How can one binder satisfy a surface that mixes oily side chains with charges of both signs? This site on ribosomal protein L18E, from TACK group archaea, sets aromatic rings among lysines and acidic residues, so covering its nonpolar parts means approaching its charges too.

Target sequence: MVSHRYLAKKKLRTLKNYSKLWKVVYRYVKRPRRKMVEVNVEKLNYLTREGDIAVVPGVVLGGGKIDHKITVVAVSFTKGSLKKLEEAGCKYIYMWELDEPPRGPNIKLII

Starting nanobody: DVQLVESGGGLVQPGGSLRLSCAASESISRFFLLAWYRQGPGEQRELVAVIFSDGTTDYADSVKGRFTISRDNAKNMVYLLMSNLRPEDTAVYYCNRGTRAPWGQGTQVTVSS

Modelled complex:
Amino acid sequence: MVSHRYLAKKKLRTLKNYSKLWKVVYRYVKRPRRKMVEVNVEKLNYLTREGDIAVVPGVVLGGGKIDHKITVVAVSFTKGSLKKLEEAGCKYIYMWELDEPPRGPNIKLII
Amino acid sequence: DVQLVESGGGLVQPGGSLRLSCAASESISRFFLLAWYRQGPGEQRELVAVIFSDGTTDYADSVKGRFTISRDNAKNMVYLLMSNLRPEDTAVYYCNRGTRAPWGQGTQVTVSS
């Protein structure tokens, strides 16, 4: 069975060559599953502003609230997190779905 | 947008074989993955087979050993060779480069005695 983590790891073999940020992302995603990054939407809300691109090298969880529009790139998302991101008007992208790494001054790695 | 058009479905007896085709509107050599999905009546769409840009493949447990995904980058084609078909393989089959819209019309496969 093909998982989002497996797909993300496979995609990152090429993404890691793009920049130092993506090399760091790859390092986090390669960790054993039990050490995978987990970030609740409330942490995204606290650490971002409208228009930011949040890169989470792990799972986005549905805890808390998010009340502004961002783009979130992550390995995977829980159903609860997807519902809350959609309600806030956020764009969410599975990391393996990236054709090109996002560009811009407002990219934040969130762990 | 990449357009993917499925074909090759039909009516077949249990134990039979079919080859599905997926024609892409642009070069497939750069896609990270291409996959076949299927959706039976009243069911959710499920992943059946995937082929990655590096040529590796993976399959749903229900079709392992019976289905083979392949691609021809020169012709911009993806194939699904289905053998030893069972009634539960009856579905509309779709190809896609991801998990999201847009979806093609699909191609109907019906396995019945």

All structures and binding outcomes here are computed predictions, with nothing measured. Each mutant is made from, and compared with, the best design so far, called the reference. Replacements are always in the binder, and numbering is sequential along each chain.

## L34M and D58N

How does predicted affinity change with L34M in CDR1 and D58N in CDR2?

It rises, and this mutant becomes the reference. Position 34 has no steady contact with the target as either leucine or methionine, while position 58 rests against target Val2 both before and after losing its charge. The contacts do not explain the gain, and neither replacement can be credited alone.

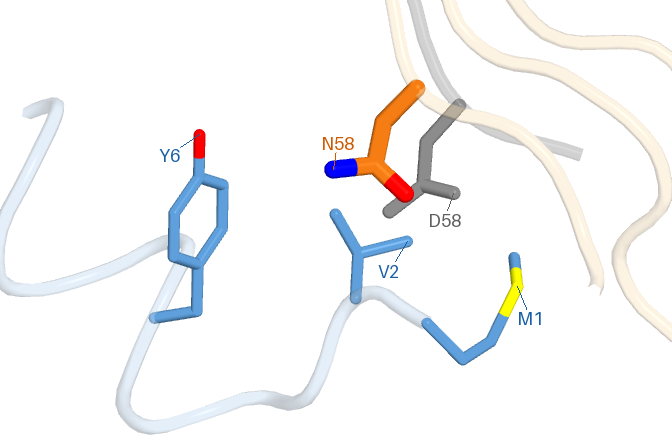
D58N near target Met1, Val2 and Tyr6, with the old side chain gray, the new one orange and target residues blue. In every panel, a dashed line is a polar contact in that particular model; the text counts only contacts that most of the models share.

## R97K and R100S

Do R97K and R100S, both in CDR3, weaken or strengthen the predicted association?

They weaken it greatly. In the reference, Arg97 forms a salt bridge with target Asp99, while Arg100 pairs with target Glu97, lies against target Tyr92 and hydrogen-bonds to its backbone. The mutant cannot be placed reliably on the target. Shortening one basic side chain and removing the other probably disrupts the charge pairing, though their shares cannot be separated.

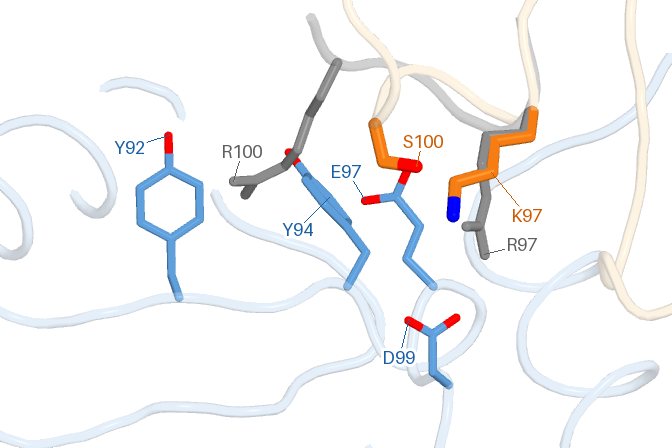
R97K and R100S laid onto the earlier design's pose, with target Tyr92, Tyr94, Glu97 and Asp99.

## R100K

Is predicted binding worse or better with R100K?

Neither; it is about the same, and the reference keeps arginine. Lysine reproduces the salt bridge with target Glu97, the contact with target Tyr92 and the hydrogen bond to that residue's backbone. A long, positively charged side chain seems sufficient here, even without arginine's broad guanidinium group.

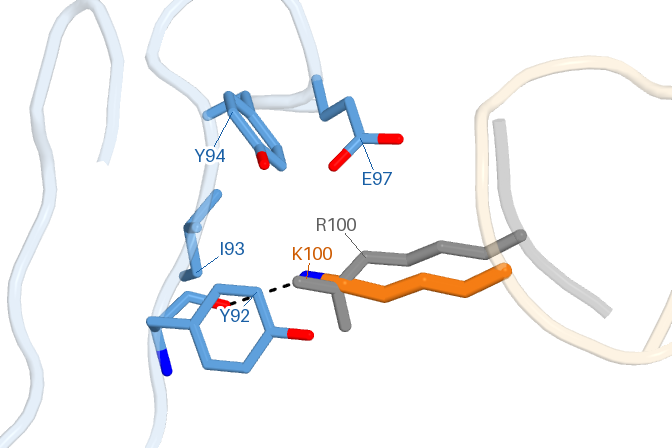
R100K beside target Tyr92, Ile93, Tyr94 and Glu97.

## F52H

What happens to predicted affinity with F52H in CDR2?

It falls. The binder's Phe52 nestles against Tyr6, Leu7 and Lys10 on a target helix, whereas histidine keeps only Lys10. Binder Leu33 gains a contact with target Leu7, but that does not make up the difference. The smaller, more polar ring is probably a poorer cover for this largely nonpolar patch.

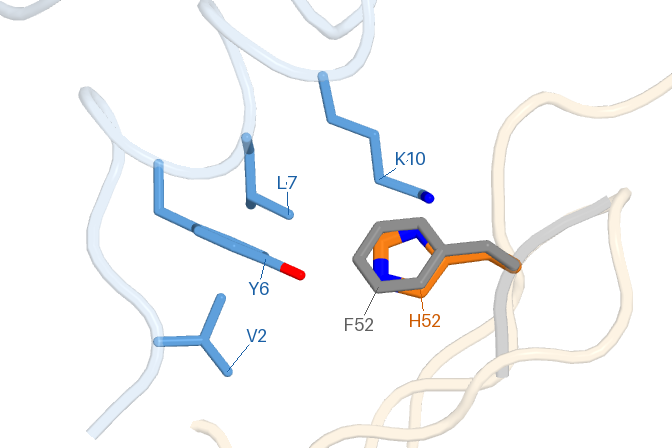
F52H with target Val2, Tyr6, Leu7 and Lys10.

## R100N

Does R100N weaken or strengthen the modelled association?

It weakens it. Asparagine still hydrogen-bonds to the backbone of target Tyr92, but no longer packs against that residue, and neutral hydrogen bonds replace the salt bridge to target Glu97. Binder Thr99 also loses its contact with target Trp96. Hydrogen bonding alone apparently cannot stand in for length and positive charge.

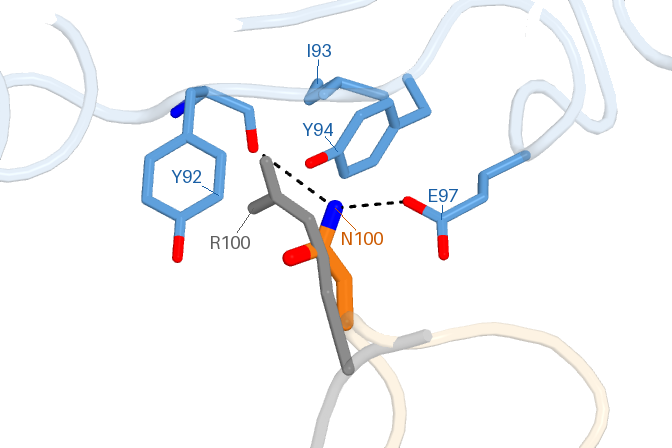
R100N, with the old binder laid onto the new pose, near target Tyr92, Ile93, Tyr94 and Glu97.

## T99D

Is computed binding worse or better with T99D in CDR3?

Far worse. The reference's Thr99 touches target Trp96 and hydrogen-bonds to target Glu97, with backbone bonding involved as well. With aspartate, the prediction finds no dependable arrangement. A likely reason is that it removes threonine's methyl group and puts a negative charge where a hydroxyl suited the acidic partner.

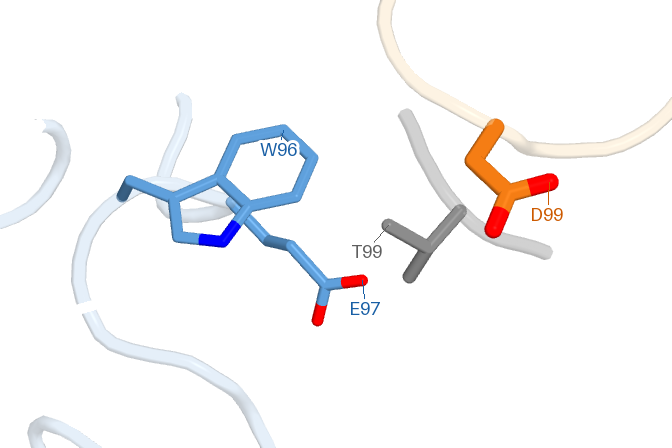
T99D beside target Trp96 and Glu97.

## R97W

How does predicted affinity respond to R97W?

It drops. Tryptophan cannot recreate the salt bridge from binder Arg97 to target Asp99, and the mutant's position on the target becomes uncertain. The lost charge is a plausible cause, although the bulky ring may also be hard to accommodate.

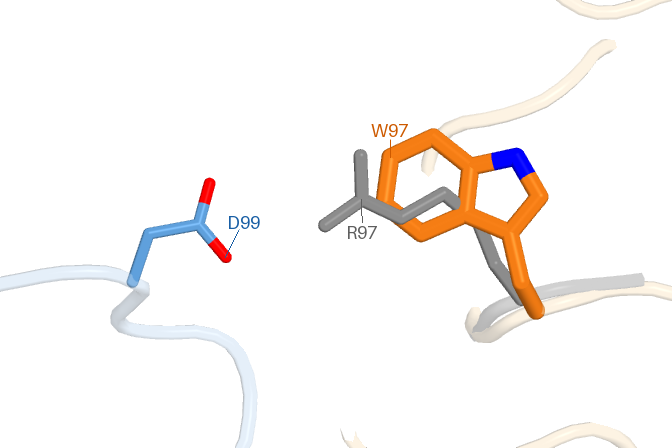
R97W near target Asp99.

## R100M

Is R100M expected to loosen or tighten the association?

It is expected to loosen it, and no reliable bound structure emerges. Methionine retains much of arginine's reach, but its side chain can neither form a salt bridge with target Glu97 nor donate a hydrogen bond to the backbone of target Tyr92. This suggests that length without charge is not enough.

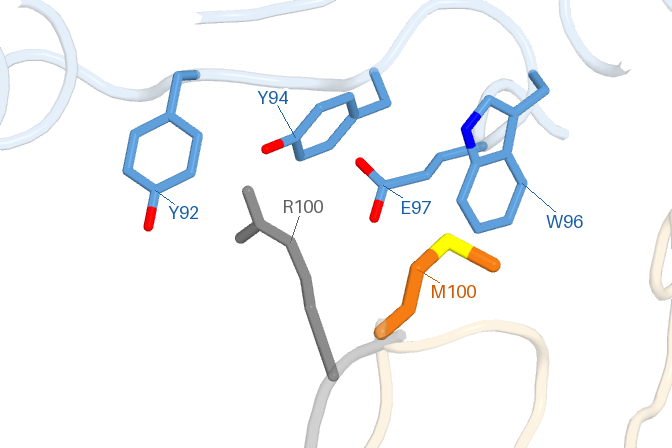
R100M with target Tyr92, Tyr94, Trp96 and Glu97.

## F32N

Is predicted binding worse or better with F32N in CDR1?

Much worse. Binder Phe32 sits against target Lys10, Lys11 and Trp96, linking helices that are far apart in sequence; the mutant has no trustworthy placement. Lysines have hydrocarbon stems beneath their charged tips, so these residues can offer a nonpolar seat that a small amide probably fills poorly.

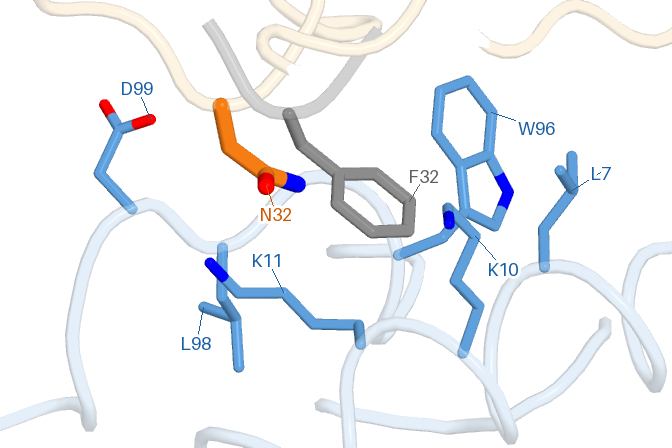
F32N among target Leu7, Lys10, Lys11, Trp96, Leu98 and Asp99.

## N58P

What does N58P do to computed affinity?

It lowers it. Proline touches target Val2 just as asparagine does, but over in CDR3, Arg100 trades its salt bridge with target Glu97 for a hydrogen bond to that residue's backbone. Proline's rigid ring may alter how the binder sits, though the local contact does not explain the loss.

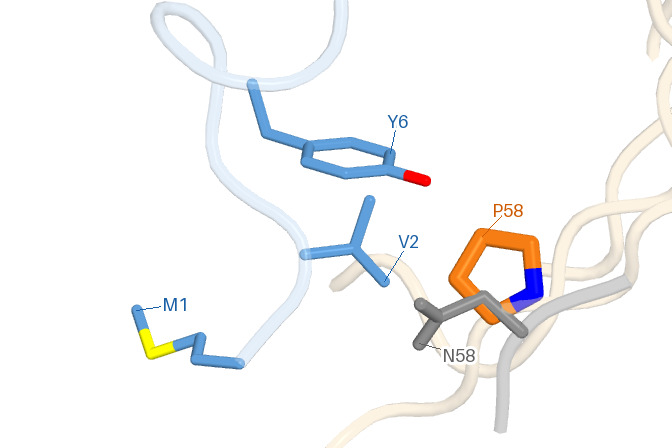
N58P near target Met1, Val2 and Tyr6.

## L33M and D54W

Do L33M in CDR1 and D54W in CDR2 weaken or strengthen the predicted association?

They weaken it sharply, leaving the bound arrangement unresolved. In the reference, Leu33 contacts target Trp96 and Asp54 forms a salt bridge with target Lys10. Tryptophan removes that charge pair, and methionine reshapes a nonpolar side chain at the interface. Either or both could be responsible.

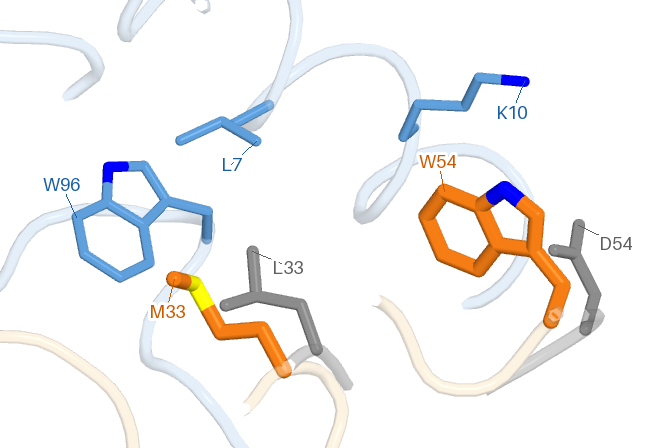
L33M and D54W with target Leu7, Lys10 and Trp96.

## L33I

Is modelled binding worse or better with L33I?

Worse. Leucine lies against target Trp96, while the isoleucine mutant cannot be positioned with confidence. The two side chains have the same size and similar greasiness, but isoleucine branches closer to the backbone, so this position seems sensitive to shape.

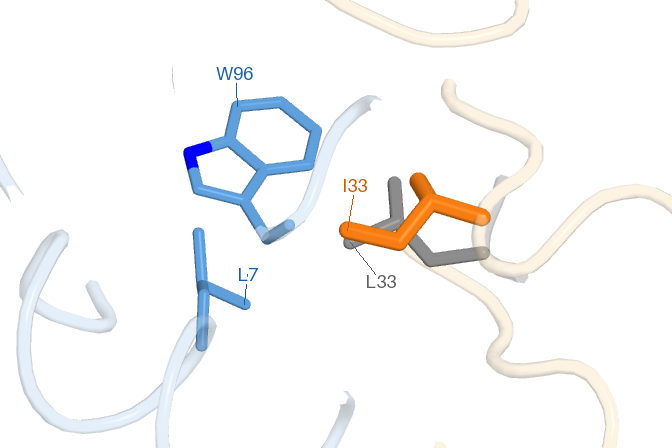
L33I beside target Leu7 and Trp96.

## G98D

Which way does predicted affinity move with G98D in CDR3?

It goes up, and Asp98 joins Met34 and Asn58 in the reference. Glycine only grazes target Trp96 and Glu97, whereas aspartate packs against both. This brings a negative charge close to Glu97, which would ordinarily be unfavorable. The added contact, or a less flexible loop, may outweigh the repulsion; nothing shows that the charge itself helps.

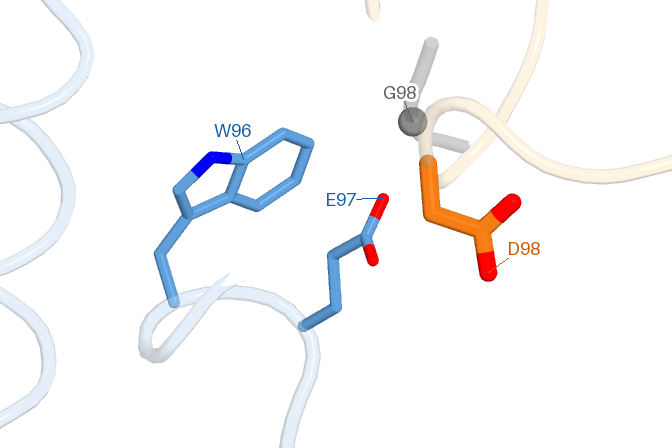
G98D beside target Trp96 and Glu97.

## F32S

Does F32S weaken or strengthen the computed association?

It weakens it severely. Serine removes the ring that meets target Lys10, Lys11 and Trp96, and no credible complex is predicted. As with asparagine, a small polar side chain appears unable to replace phenylalanine's broad nonpolar face.

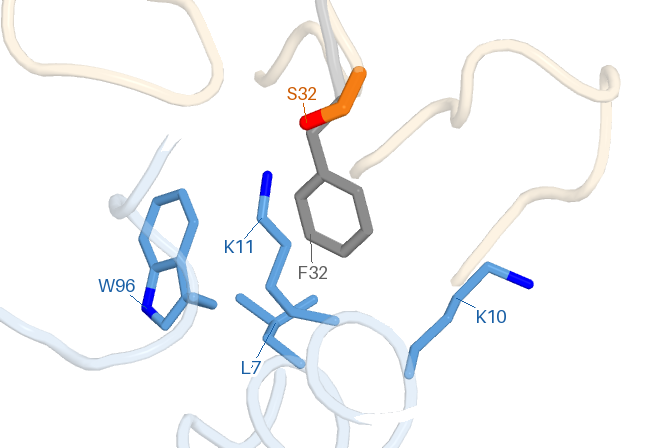
F32S laid onto the earlier design's pose, with target Leu7, Lys10, Lys11 and Trp96.

## T56W

Is binding expected to be worse or better with T56W in CDR2?

The prediction is far worse. Binder Thr56 only brushes target Lys10 in the reference, yet the tryptophan mutant has no well-defined place on the target. So light a contact hardly explains the loss. The large ring may crowd the interface or disturb the loop carrying binder Phe52 and Asp54.

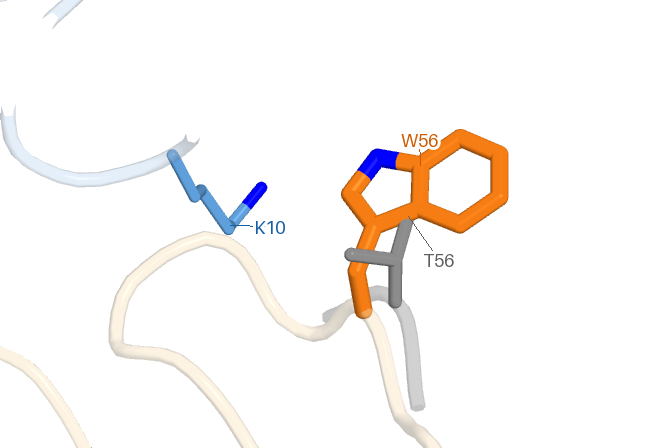
T56W near target Lys10.

## L33G

How does L33G affect predicted affinity?

It falls steeply. In the current reference, Leu33 touches both Leu7 and Trp96 of the target; with glycine, the binding geometry is uncertain. Deleting the side chain probably leaves a gap and loosens CDR1, consistent with a larger penalty than isoleucine's change of shape.

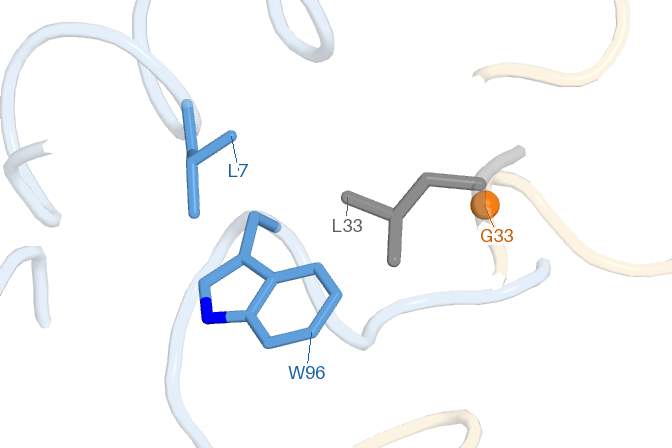
L33G beside target Leu7 and Trp96.

## R100K alongside Asp98

With Asp98 now in the binder, does R100K weaken or strengthen the predicted association?

It strengthens it, and the mutant becomes the reference. In this background, Arg100 touches and pairs with target Glu97 but no longer engages target Tyr92. Lysine keeps the salt bridge and restores both the packing against Tyr92 and the hydrogen bond to its backbone. That may be why a previously neutral replacement now helps: earlier, arginine already made those contacts.

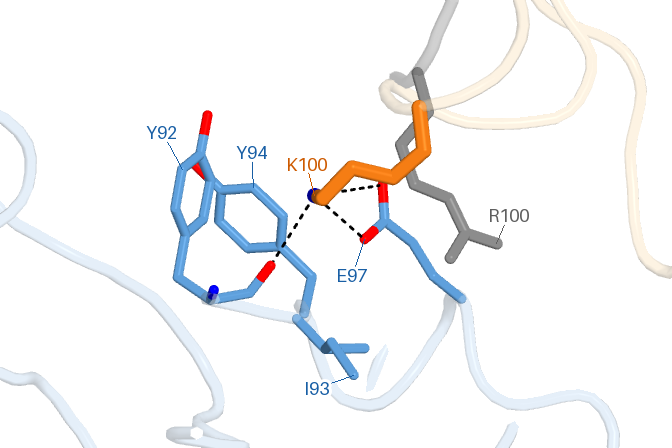
R100K with target Tyr92, Ile93, Tyr94 and Glu97.

## N58F and K100E

Is predicted binding worse or better with N58F and K100E?

Far worse, with no dependable fit to the target. In the reference, Asn58 rests against target Tyr6, and Lys100 engages target Tyr92 and Glu97. Reversing the charge that faces Glu97 probably turns attraction into repulsion, but the larger ring at position 58 may contribute too.

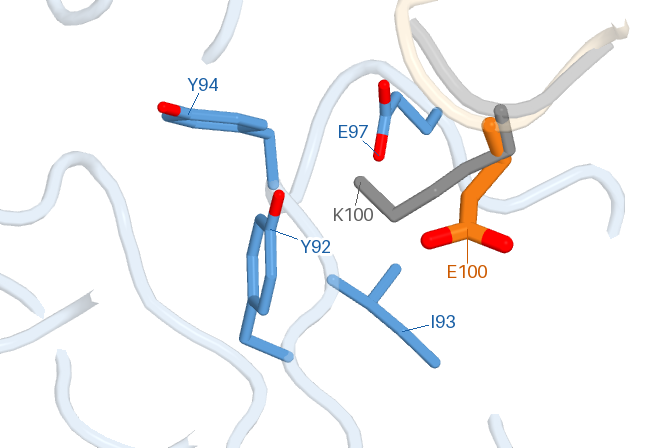
K100E laid onto the earlier design's pose, with target Tyr92, Ile93, Tyr94 and Glu97.

## Which design comes out best?

The best design carries L34M, D58N, G98D and R100K, and its predicted binding is far better than that of the starting nanobody.

Final sequence: DVQLVESGGGLVQPGGSLRLSCAASESISRFFLMAWYRQGPGEQRELVAVIFSDGTTNYADSVKGRFTISRDNAKNMVYLLMSNLRPEDTAVYYCNRDTKAPWGQGTQVTVSS

Its interface is modelled with confidence and extends into the framework. Binder Gln44 meets target Lys79, binder Glu46 and Ala60 touch target Met1, and binder Leu47 lies against target Val2, with a hydrogen bond between their backbones.

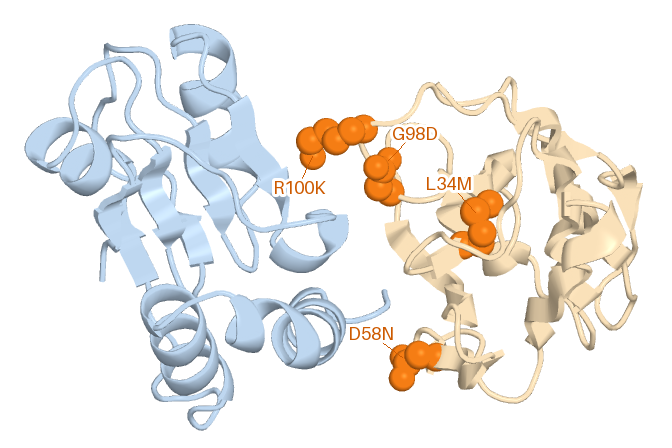
The final complex, with the target pale blue, the binder pale orange and side chains that differ from the start as orange spheres.

## What does this target want from a binder?

The predictions favor a closely fitted nonpolar core: phenylalanine at binder positions 32 and 52 and leucine at 33, together covering target Tyr6, Leu7, Lys10, Lys11 and Trp96. They also favor positive charges facing the target's acids, with Arg97 opposite Asp99 and a long basic side chain at 100 opposite Glu97. Lysine is preferred there once binder Asp98 supplies the packing that glycine lacks.

Binder Thr99 suits its place by combining nonpolar contact with hydrogen bonding. Binder Asp54 complements target Lys10, though its contribution, like those of Met34 and Asn58, is never isolated.

The predictions disfavor smaller polar residues in place of the core rings, altered branching or a missing side chain at 33, neutral residues at 100, aspartate at 99, tryptophan at 56 or 97, and proline at 58. They also suggest retrying a neutral replacement after a nearby residue changes.